# Minibinder design review: a Rhodothermus integrase family protein

The target was an integrase family protein from Rhodothermus.

Target sequence: MLPEKLPLPAASAFADDLLPLFLSRCRSENTRRAYRNDLEEFFGLFFEDGRLSLENVSKVTFAHVNLYIEHLKRSGCAENTLRRKISSVSSFFKWAEAVELVDRSPVVRLLVQLPRASKERHIVTLSREEARQMLEAARAHPRTGIRDEALVRVLLYCWLRRSEAAAMNFEHIRKIGAHYVLRLPRTKKGTEEIVKIPPHCMTSLERLAAFYGEARGPVWRSFSNNSRGRRLSAQSIYNIVARLAREIGLDRRIGAHTLRHTGITLAVQGGAPLHKVRTQARHADIQTTMVYVHQQDFLDDNAADYVHL

Starting binder: SAELIAELIQEYLPRLYSAVENNYTEGNRRVFYAQLSATKGVYDDFKDKFSEENQEKVEDLLEDTFDLLESLS

A model of the two together, with the target as the first chain:
Amino acid sequence: MLPEKLPLPAASAFADDLLPLFLSRCRSENTRRAYRNDLEEFFGLFFEDGRLSLENVSKVTFAHVNLYIEHLKRSGCAENTLRRKISSVSSFFKWAEAVELVDRSPVVRLLVQLPRASKERHIVTLSREEARQMLEAARAHPRTGIRDEALVRVLLYCWLRRSEAAAMNFEHIRKIGAHYVLRLPRTKKGTEEIVKIPPHCMTSLERLAAFYGEARGPVWRSFSNNSRGRRLSAQSIYNIVARLAREIGLDRRIGAHTLRHTGITLAVQGGAPLHKVRTQARHADIQTTMVYVHQQDFLDDNAADYVHL
Amino acid sequence: SAELIAELIQEYLPRLYSAVENNYTEGNRRVFYAQLSATKGVYDDFKDKFSEENQEKVEDLLEDTFDLLESLS
Repeated sequence: MLPEKLPLPAASAFADDLLPLFLSRCRSENTRRAYRNDLEEFFGLFFEDGRLSLENVSKVTFAHVNLYIEHLKRSGCAENTLRRKISSVSSFFKWAEAVELVDRSPVVRLLVQLPRASKERHIVTLSREEARQMLEAARAHPRTGIRDEALVRVLLYCWLRRSEAAAMNFEHIRKIGAHYVLRLPRTKKGTEEIVKIPPHCMTSLERLAAFYGEARGPVWRSFSNNSRGRRLSAQSIYNIVARLAREIGLDRRIGAHTLRHTGITLAVQGGAPLHKVRTQARHADIQTTMVYVHQQDFLDDNAADYVHL
Repeated sequence: SAELIAELIQEYLPRLYSAVENNYTEGNRRVFYAQLSATKGVYDDFKDKFSEENQEKVEDLLEDTFDLLESLS
């Protein structure tokens, strides 16, 4: 049912700012003032111009609503005030849905009942032996082993995120002197990051290129009959790692990022200086690297023990 | 500001992770995936404006939460 008060041509006349149109339906000045304040706060959080334009309104999802809730909690907002502010956003989007400016209100049951966040989360990693078993299991696969072994090795030593691995092309590999590096594009500042490819990883990558018959295009490709030669998705890379973890009997929740965490952890445990770990891990701050330092080693392997007179 | 959005995502994703860890069922799997995917969408809209530190932290949280959901399905 179309509202009598809001013909579609009138709505298009307000496409740059829907707020006056929404507020015109409110009778109370106190209610209009509250709506204005709350909606301007909400849209100002997520959109540079802060406007309730049709473009901005159409981009709002329940994720924006959830982040607004976090913002209100962080600001020390009382529970009743928080509920009132969410009700303002809800009222706007119910109106927008009713007049067909959006398909569905983003203010739905998804505001509900997240349990309290745990402040402690342990980084899941593999032991050295478990990492070796992963490589052996990958290598043993008769059809996919040449790819899967190279993938596990690259994740353990180049410390790629799943999305970075999925985007990897042979053209991103460069020789600098006696060494090989992988170029990773950075959108911020327009510069590239590089990571070292150890010689044994490069050997596996060269074998894979020889198997493909070329050294160009996607490094990680599907071997399935339906999609042979197509770039593996980030999901497929996760699935390969998770399958290998199950094959060696791991009962922990092992994902593709686990191999990145494992490689960093093993480097720290192997005694690599933290500034070198930071560089290969591409951590902007040494404090990010510090999360891999095991606290129990303080007494057994103390920095004071390295003073040699 | 974009740095505020990055901080809000860093507060939200641990709550989502805990909710998945404690309350996952076949019946609510799609809701958890939808919540995670939509949060990634907000991150993607802002990530070029985030500091390198905040990009790193948010991506790690997103990946950890995706891996948890995949391990339960």

All structures and outcomes here are computed predictions, and real binding may differ.

## Round 1

I5->L/S18->D/A34->E changed an isoleucine resting on target L45 and F46, plus residues grazing target P115–A117 and F62, respectively. The variant ranked worse than the starting design, which remained the incumbent. Binder L5 kept only target F46, and neither acid gained a contact, so losing L45 may have mattered.

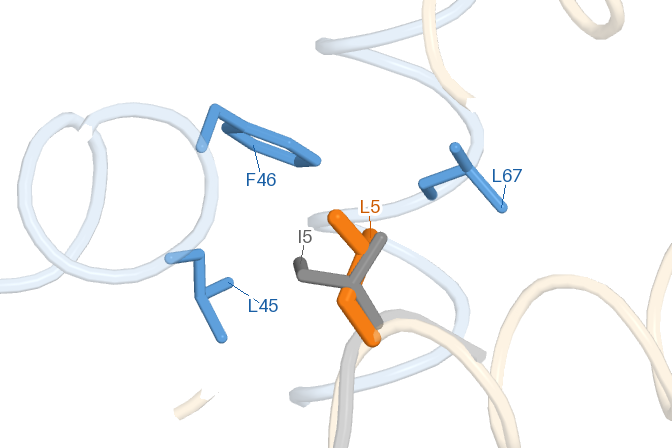
I5->L near target L45, F46 and L67, with the old side chain gray, the new orange and target residues blue. Dashes in these pictures mark polar contacts in a single prediction; the text counts only contacts that most of the models share.

## Round 2

Before F46->Y/E52->K/D64->F, binder F46 lay against target F46, E52 touched target A284, and D64 bonded to target R121 and H257. The ranking hardly moved, and the incumbent stayed. In a shifted pose, Y46 hydrogen-bonded to the target F46 backbone, K52 lost contact, and F64 met target I123 and H261. Gains and losses perhaps cancelled.

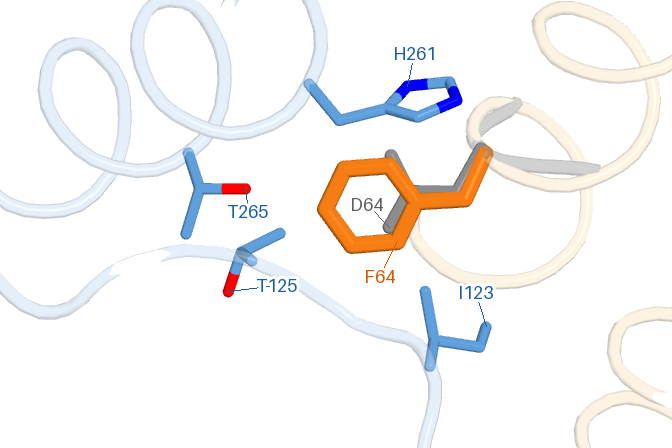
D64->F with target I123, T125, H261 and T265, the old binder overlaid on the new pose.

## Round 3

L8->Y/E63->D/F66->D replaced a helix 1 leucine nestled among target L45, L67, E70 and H71, and helix 3 residues touching target H257 and grazing R162. This ranked far worse than the incumbent. No reliable pose emerged. Tyrosine may have overfilled the leucine's pocket, though that change was not isolated.

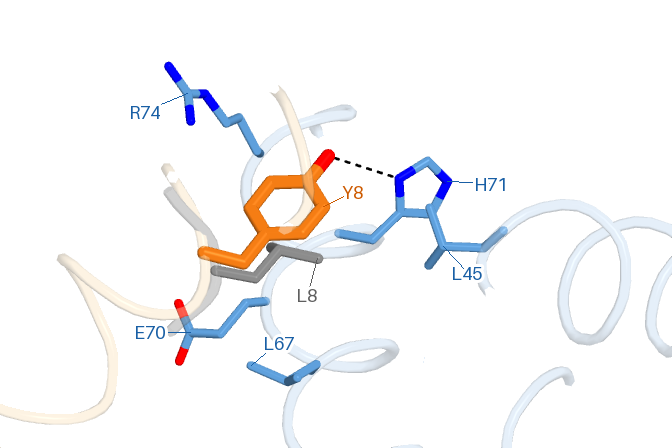
L8->Y among target L45, L67, E70 and H71.

## Round 4

R15->W removed a helix 1 arginine that formed a salt bridge with target E70 and lay along L114 and A117. The design ranked worse. Tryptophan kept the latter contacts and added target R116 and a hydrogen bond to the P115 backbone, which apparently could not replace the charge pair and the packing lost by binder Y12 and A19.

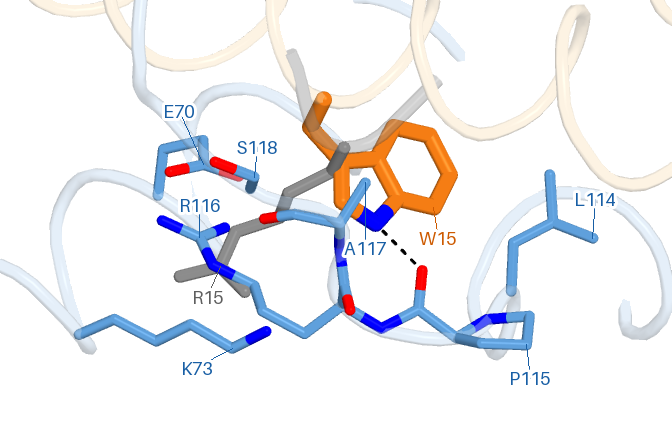
R15->W beside target E70, K73 and L114–S118.

## Round 5

In S18->A/N22->Q/S71->E, binder S18 had skimmed the target's P115–A117 loop, N22 had no stable partner, and S71 had touched target R253 and bonded to Y238 through its own backbone. The result ranked better and became the incumbent. Q22 reached target A117 and the S118 backbone, while E71 settled against target Y238 and G255. Longer side chains plausibly helped at either site.

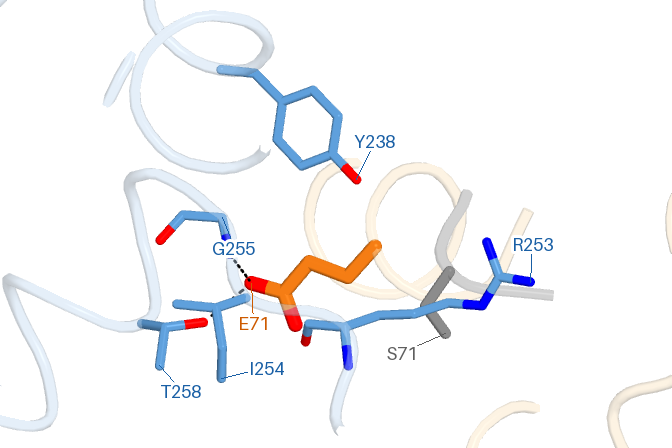
S71->E with target Y238, R253 and G255.

## Round 6

A34->L/Q35->H/D67->S altered helix 2, where A34 grazed target F62 and L111, and Q35 contacted both and bonded to the L111 backbone. Binder D67 only brushed target R162. The combination ranked worse. L34 and H35 met target F62, H35 bonded to target N66, and S67 to target R162. Binder Q22 lost its loop contacts, which may have outweighed these additions.

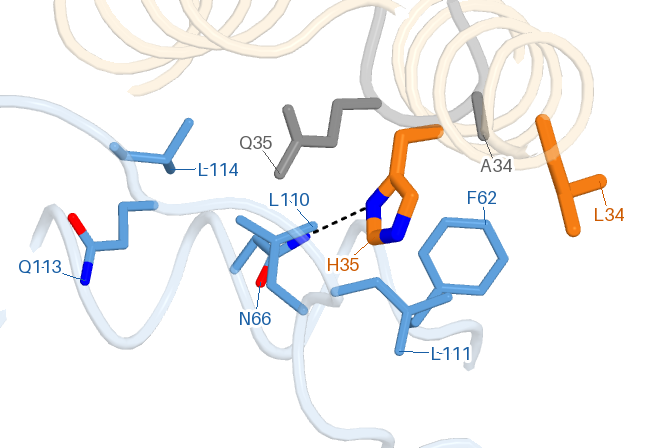
Q35->H and A34->L near target F62, N66 and L111.

## Round 7

Ahead of N23->L/V31->I/E56->Q, binder N23 touched target P115 and bonded to the R116 backbone, V31 skimmed target L110 and L111, and E56 paired with target R186. These changes ranked worse than the incumbent. I31 leaned on target L111, but L23 kept only P115 and Q56 had no steady partner. Extra nonpolar contact seemingly did not repay the lost polar bonds.

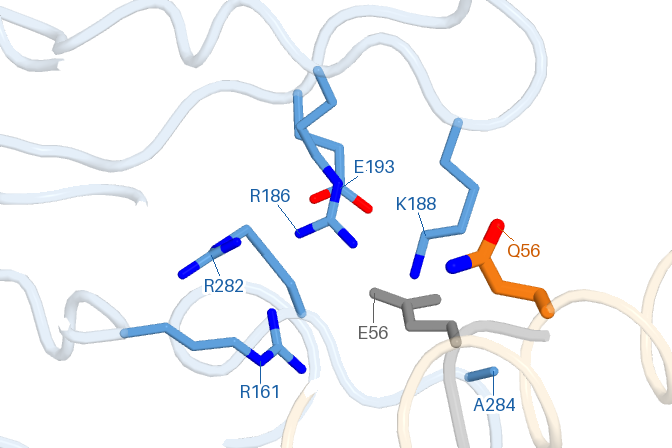
E56->Q near target R161, R186, K188 and A284.

## Round 8

I9->A/A18->E/S73->E replaced an isoleucine lying on target L67, an alanine grazing target A117 and S118, and the unengaged terminal serine. A worse ranking followed. The pose moved, with E18 bonding to target T288, E73 skimming target R253 and A9 scarcely reaching L67. Thinner hydrophobic packing on helix 1 was one plausible cost.

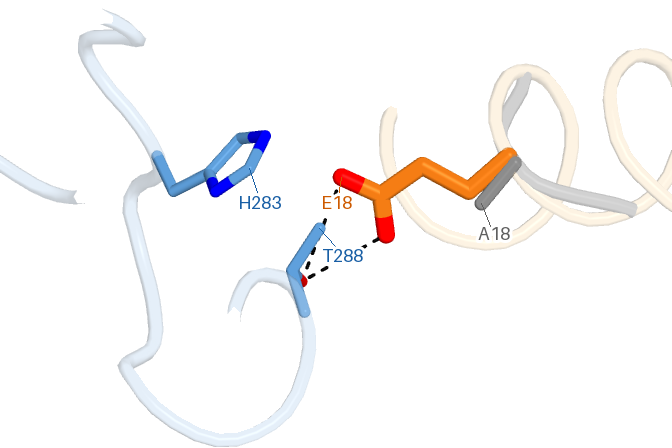
A18->E with target H283 and T288, the old binder overlaid on the new pose.

## Round 9

E11->A/Y12->F/Q35->H removed a glutamate that paired with target R74 but sat near the like charge of target E70. Binder Y12 had bonded to target N66 and touched L67, E70 and L114, while Q35 had contacted target F62 and L111. This set ranked better and was carried forward. A11 rested on target E70, F12 retained most of the ring's packing, and H35 took over hydrogen bonding to target N66. Relieved repulsion may have helped, as may that handover, since round 6 had introduced H35 with Y12 still present.

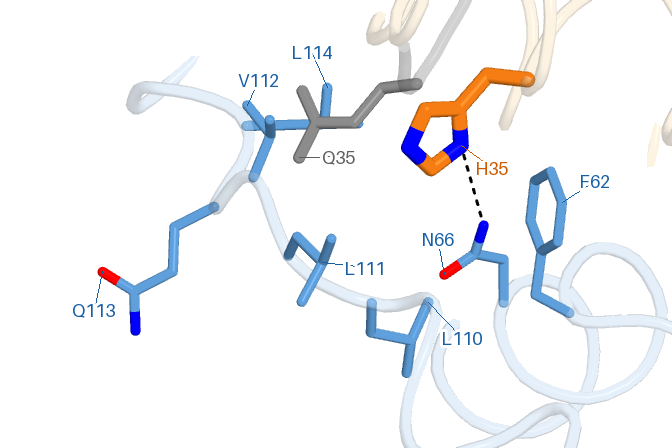
Q35->H among target F62, N66, L110 and L111.

## Round 10

P14->Q exchanged a helix 1 proline that had no lasting target contact. It ranked better, giving a new incumbent. Glutamine had no steady contact either, although binder F12 now reached target E70. Proline lacks the backbone NH used in helical hydrogen bonds, so its removal probably steadied the helix.

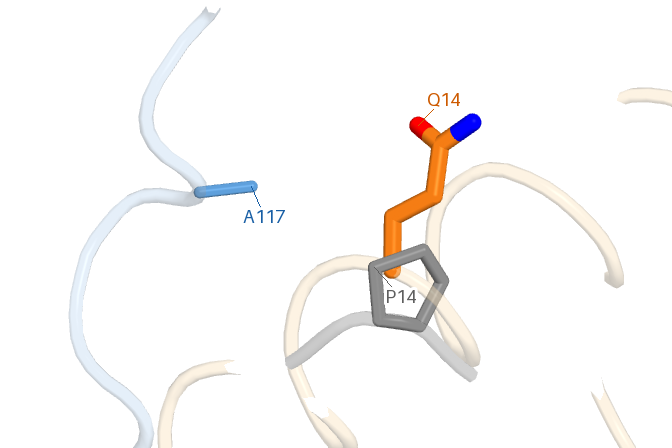
P14->Q with target A117.

## Round 11

Before F12->Y/D64->W/L68->Q, binder F12 sat among target N66, L67, E70 and L114, D64 paired with target R161, and L68 brushed target H257. The variant ranked far worse. In a displaced pose, Y12 bonded to target N66, binder H35 lost that bond, and neither W64 nor Q68 found a partner. Competition for N66 and the missing salt bridge were both possible causes.

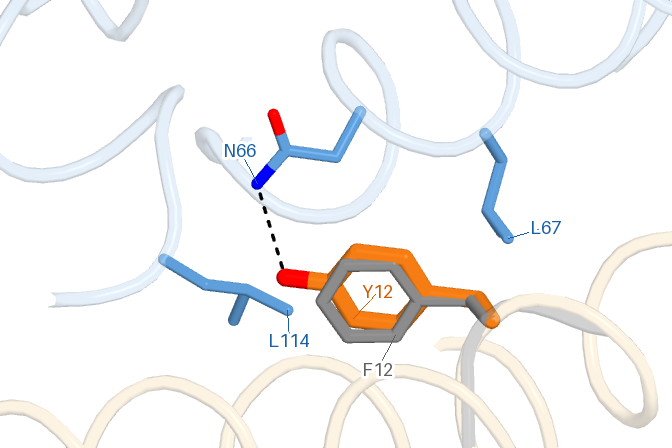
F12->Y with target N66, L67 and L114, the old binder overlaid on the new pose.

## Round 12

I5->L/Q22->D/H35->Q changed the isoleucine on target L45 and F46, a glutamine by now without steady contact, and the histidine engaging target F62 and N66. Against the incumbent, it ranked worse. D22 bonded to target S118 and Q35 to the target L111 backbone, but L5 again missed L45 and position 35 released N66. Either loss could have been responsible.

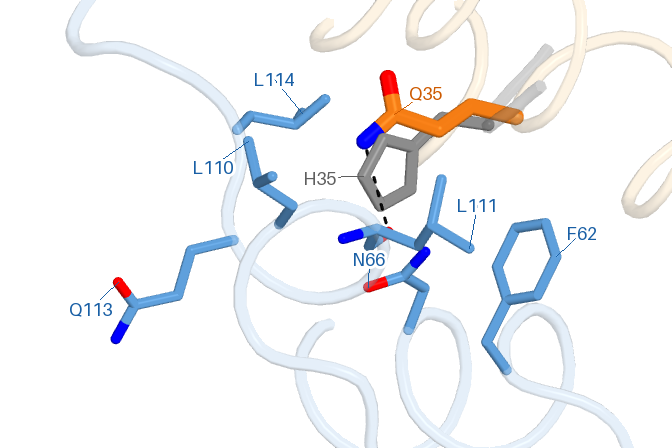
H35->Q near target F62, N66 and L111.

## Round 13

I9->W/A19->V/D67->Y enlarged residues that respectively touched target L67, touched P115 and grazed R161 and R162. The outcome ranked far worse. The binder could not be placed with confidence. Crowding, perhaps by tryptophan against target L67, was conceivable, but no contacts were available to show it.

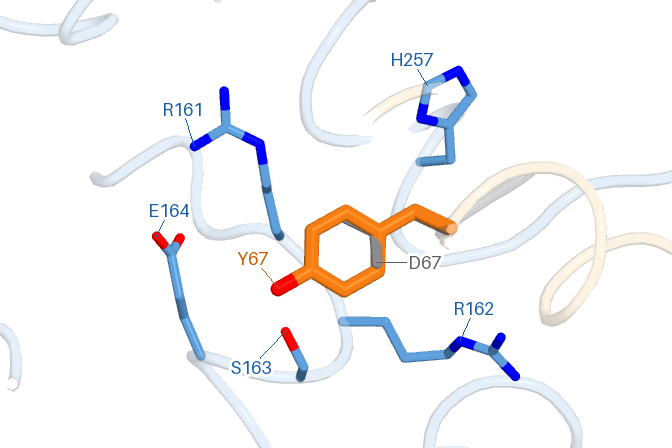
D67->Y near target R161, R162 and H257, the variant overlaid on the earlier pose.

## Round 14

H35->K replaced only the helix 2 ring that lay on target F62 and bonded to N66. This single change ranked far worse. Lysine abandoned both partners for target L111, L114 and the Q113 backbone, suggesting that the site favored a compact polar ring over a flexible, charged chain.

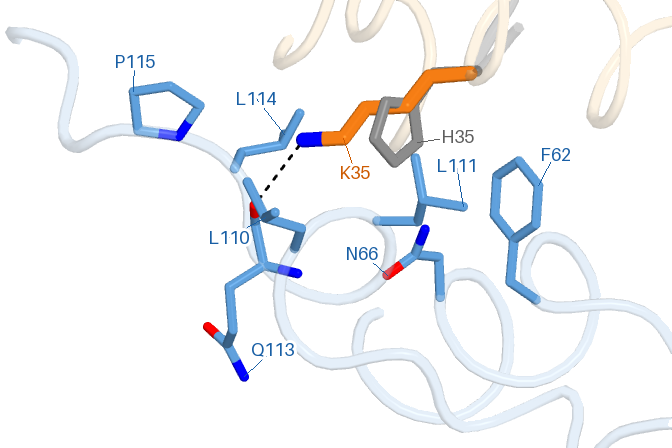
H35->K among target F62, N66, L111, Q113 and L114.

## Round 15

E70->D shortened a helix 3 residue that leaned on target R162 and bonded to it through its own backbone. The ranking was essentially unchanged, so the incumbent was kept. Aspartate formed a salt bridge with R162 instead, apparently an even trade.

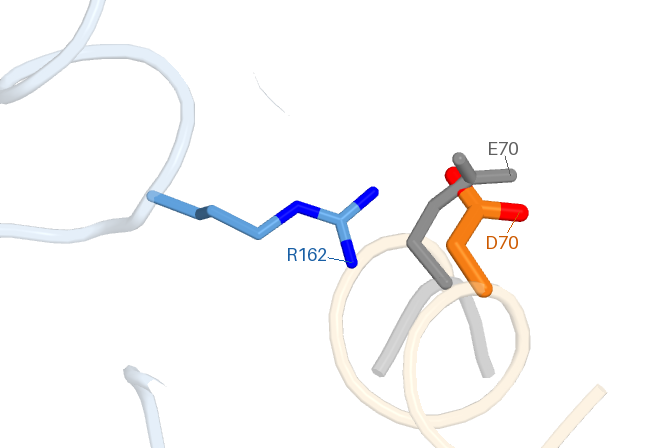
Binder E70->D beside target R162.

## Round 16

Q22->Y/E70->D/E71->Y involved the binder's unengaged Q22, its E70 on target R162, and its E71, which contacted target R162, Y238, G255 and H257 and bonded to the A256 and H257 backbone. Together they ranked worse. Y22 bonded to the target R121 and H122 backbone, D70 paired with target R162, and Y71 bonded to target R253–G255 and T258. Since E70->D alone had been neutral, the tyrosines were the likelier cause, although their extensive contacts did not explain the drop.

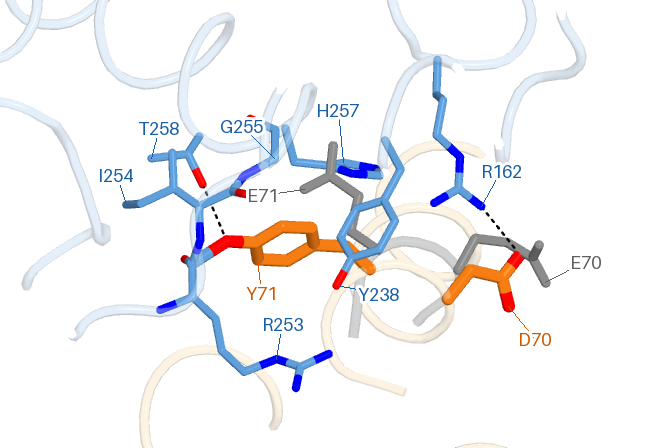
E71->Y and E70->D near target R162, Y238, R253 and H257.

## Round 17

E7->D/D67->P/E71->K altered the glutamate paired with target R74, an aspartate skimming target R161 and R162, and the glutamate bonded to target A256 and H257. It ranked about level with the incumbent, which stayed. The pose shifted, leaving D7 scarcely reaching target R74, P67 on target Y238 and K71 on target R253. Repositioning may have offset the lost bonds.

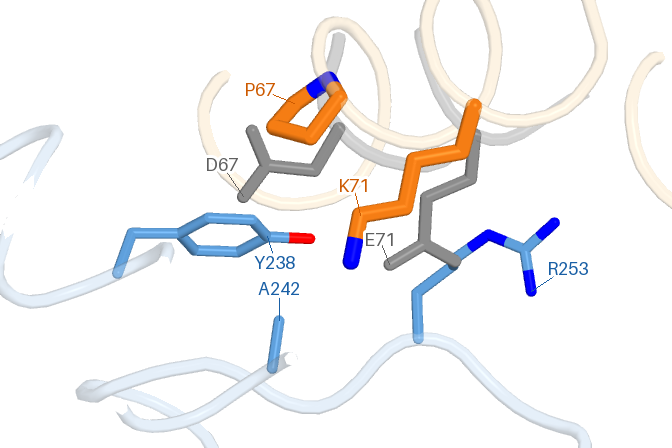
E71->K and D67->P with target Y238, A242 and R253, the old binder overlaid on the new pose.

## The final design and what the target favored

The best design was the incumbent from round 10, carrying E11->A/Y12->F/P14->Q/S18->A/N22->Q/Q35->H/S71->E. It ranked far better than the start, and its interface was predicted with confidence.

Final binder: SAELIAELIQAFLQRLYAAVEQNYTEGNRRVFYAHLSATKGVYDDFKDKFSEENQEKVEDLLEDTFDLLEELS

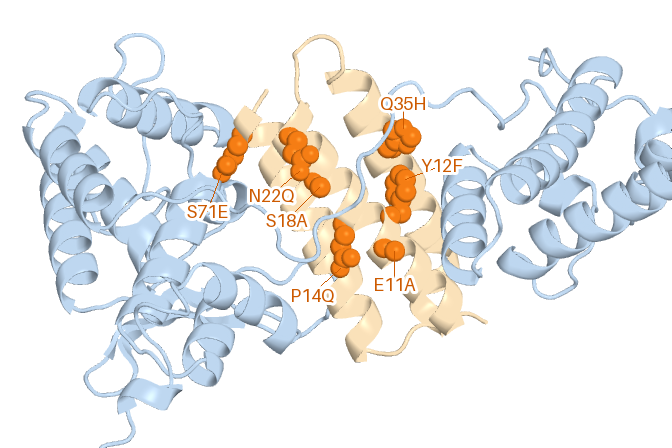
The final complex, with the target pale blue, the binder pale orange and changed side chains as orange spheres.

The predictions favored moderately sized hydrophobic residues on helix 1, with I5, L8, I9 and F12 covering the target patch around L45, F46 and L67, and R15 pairing with target E70. They preferred glutamine to proline at binder position 14. On helix 2, H35 suited target F62 and N66 when accompanied by A11 and F12. Helix 3 offered acids to a basic surface: D60, E63 and D64 paired with target R161, either acid served at position 70, and E71 bonded to the target backbone, though it was replaceable in one shifted pose.

The clearest changes to avoid, each tested alone, were lysine at 35 and tryptophan at 15. Leucine at 5, large aromatics at 8 or 9, and alanine at 9 appeared only in combinations that ranked worse, so they remained suspects. Added contacts alone did not reliably improve the predicted ranking.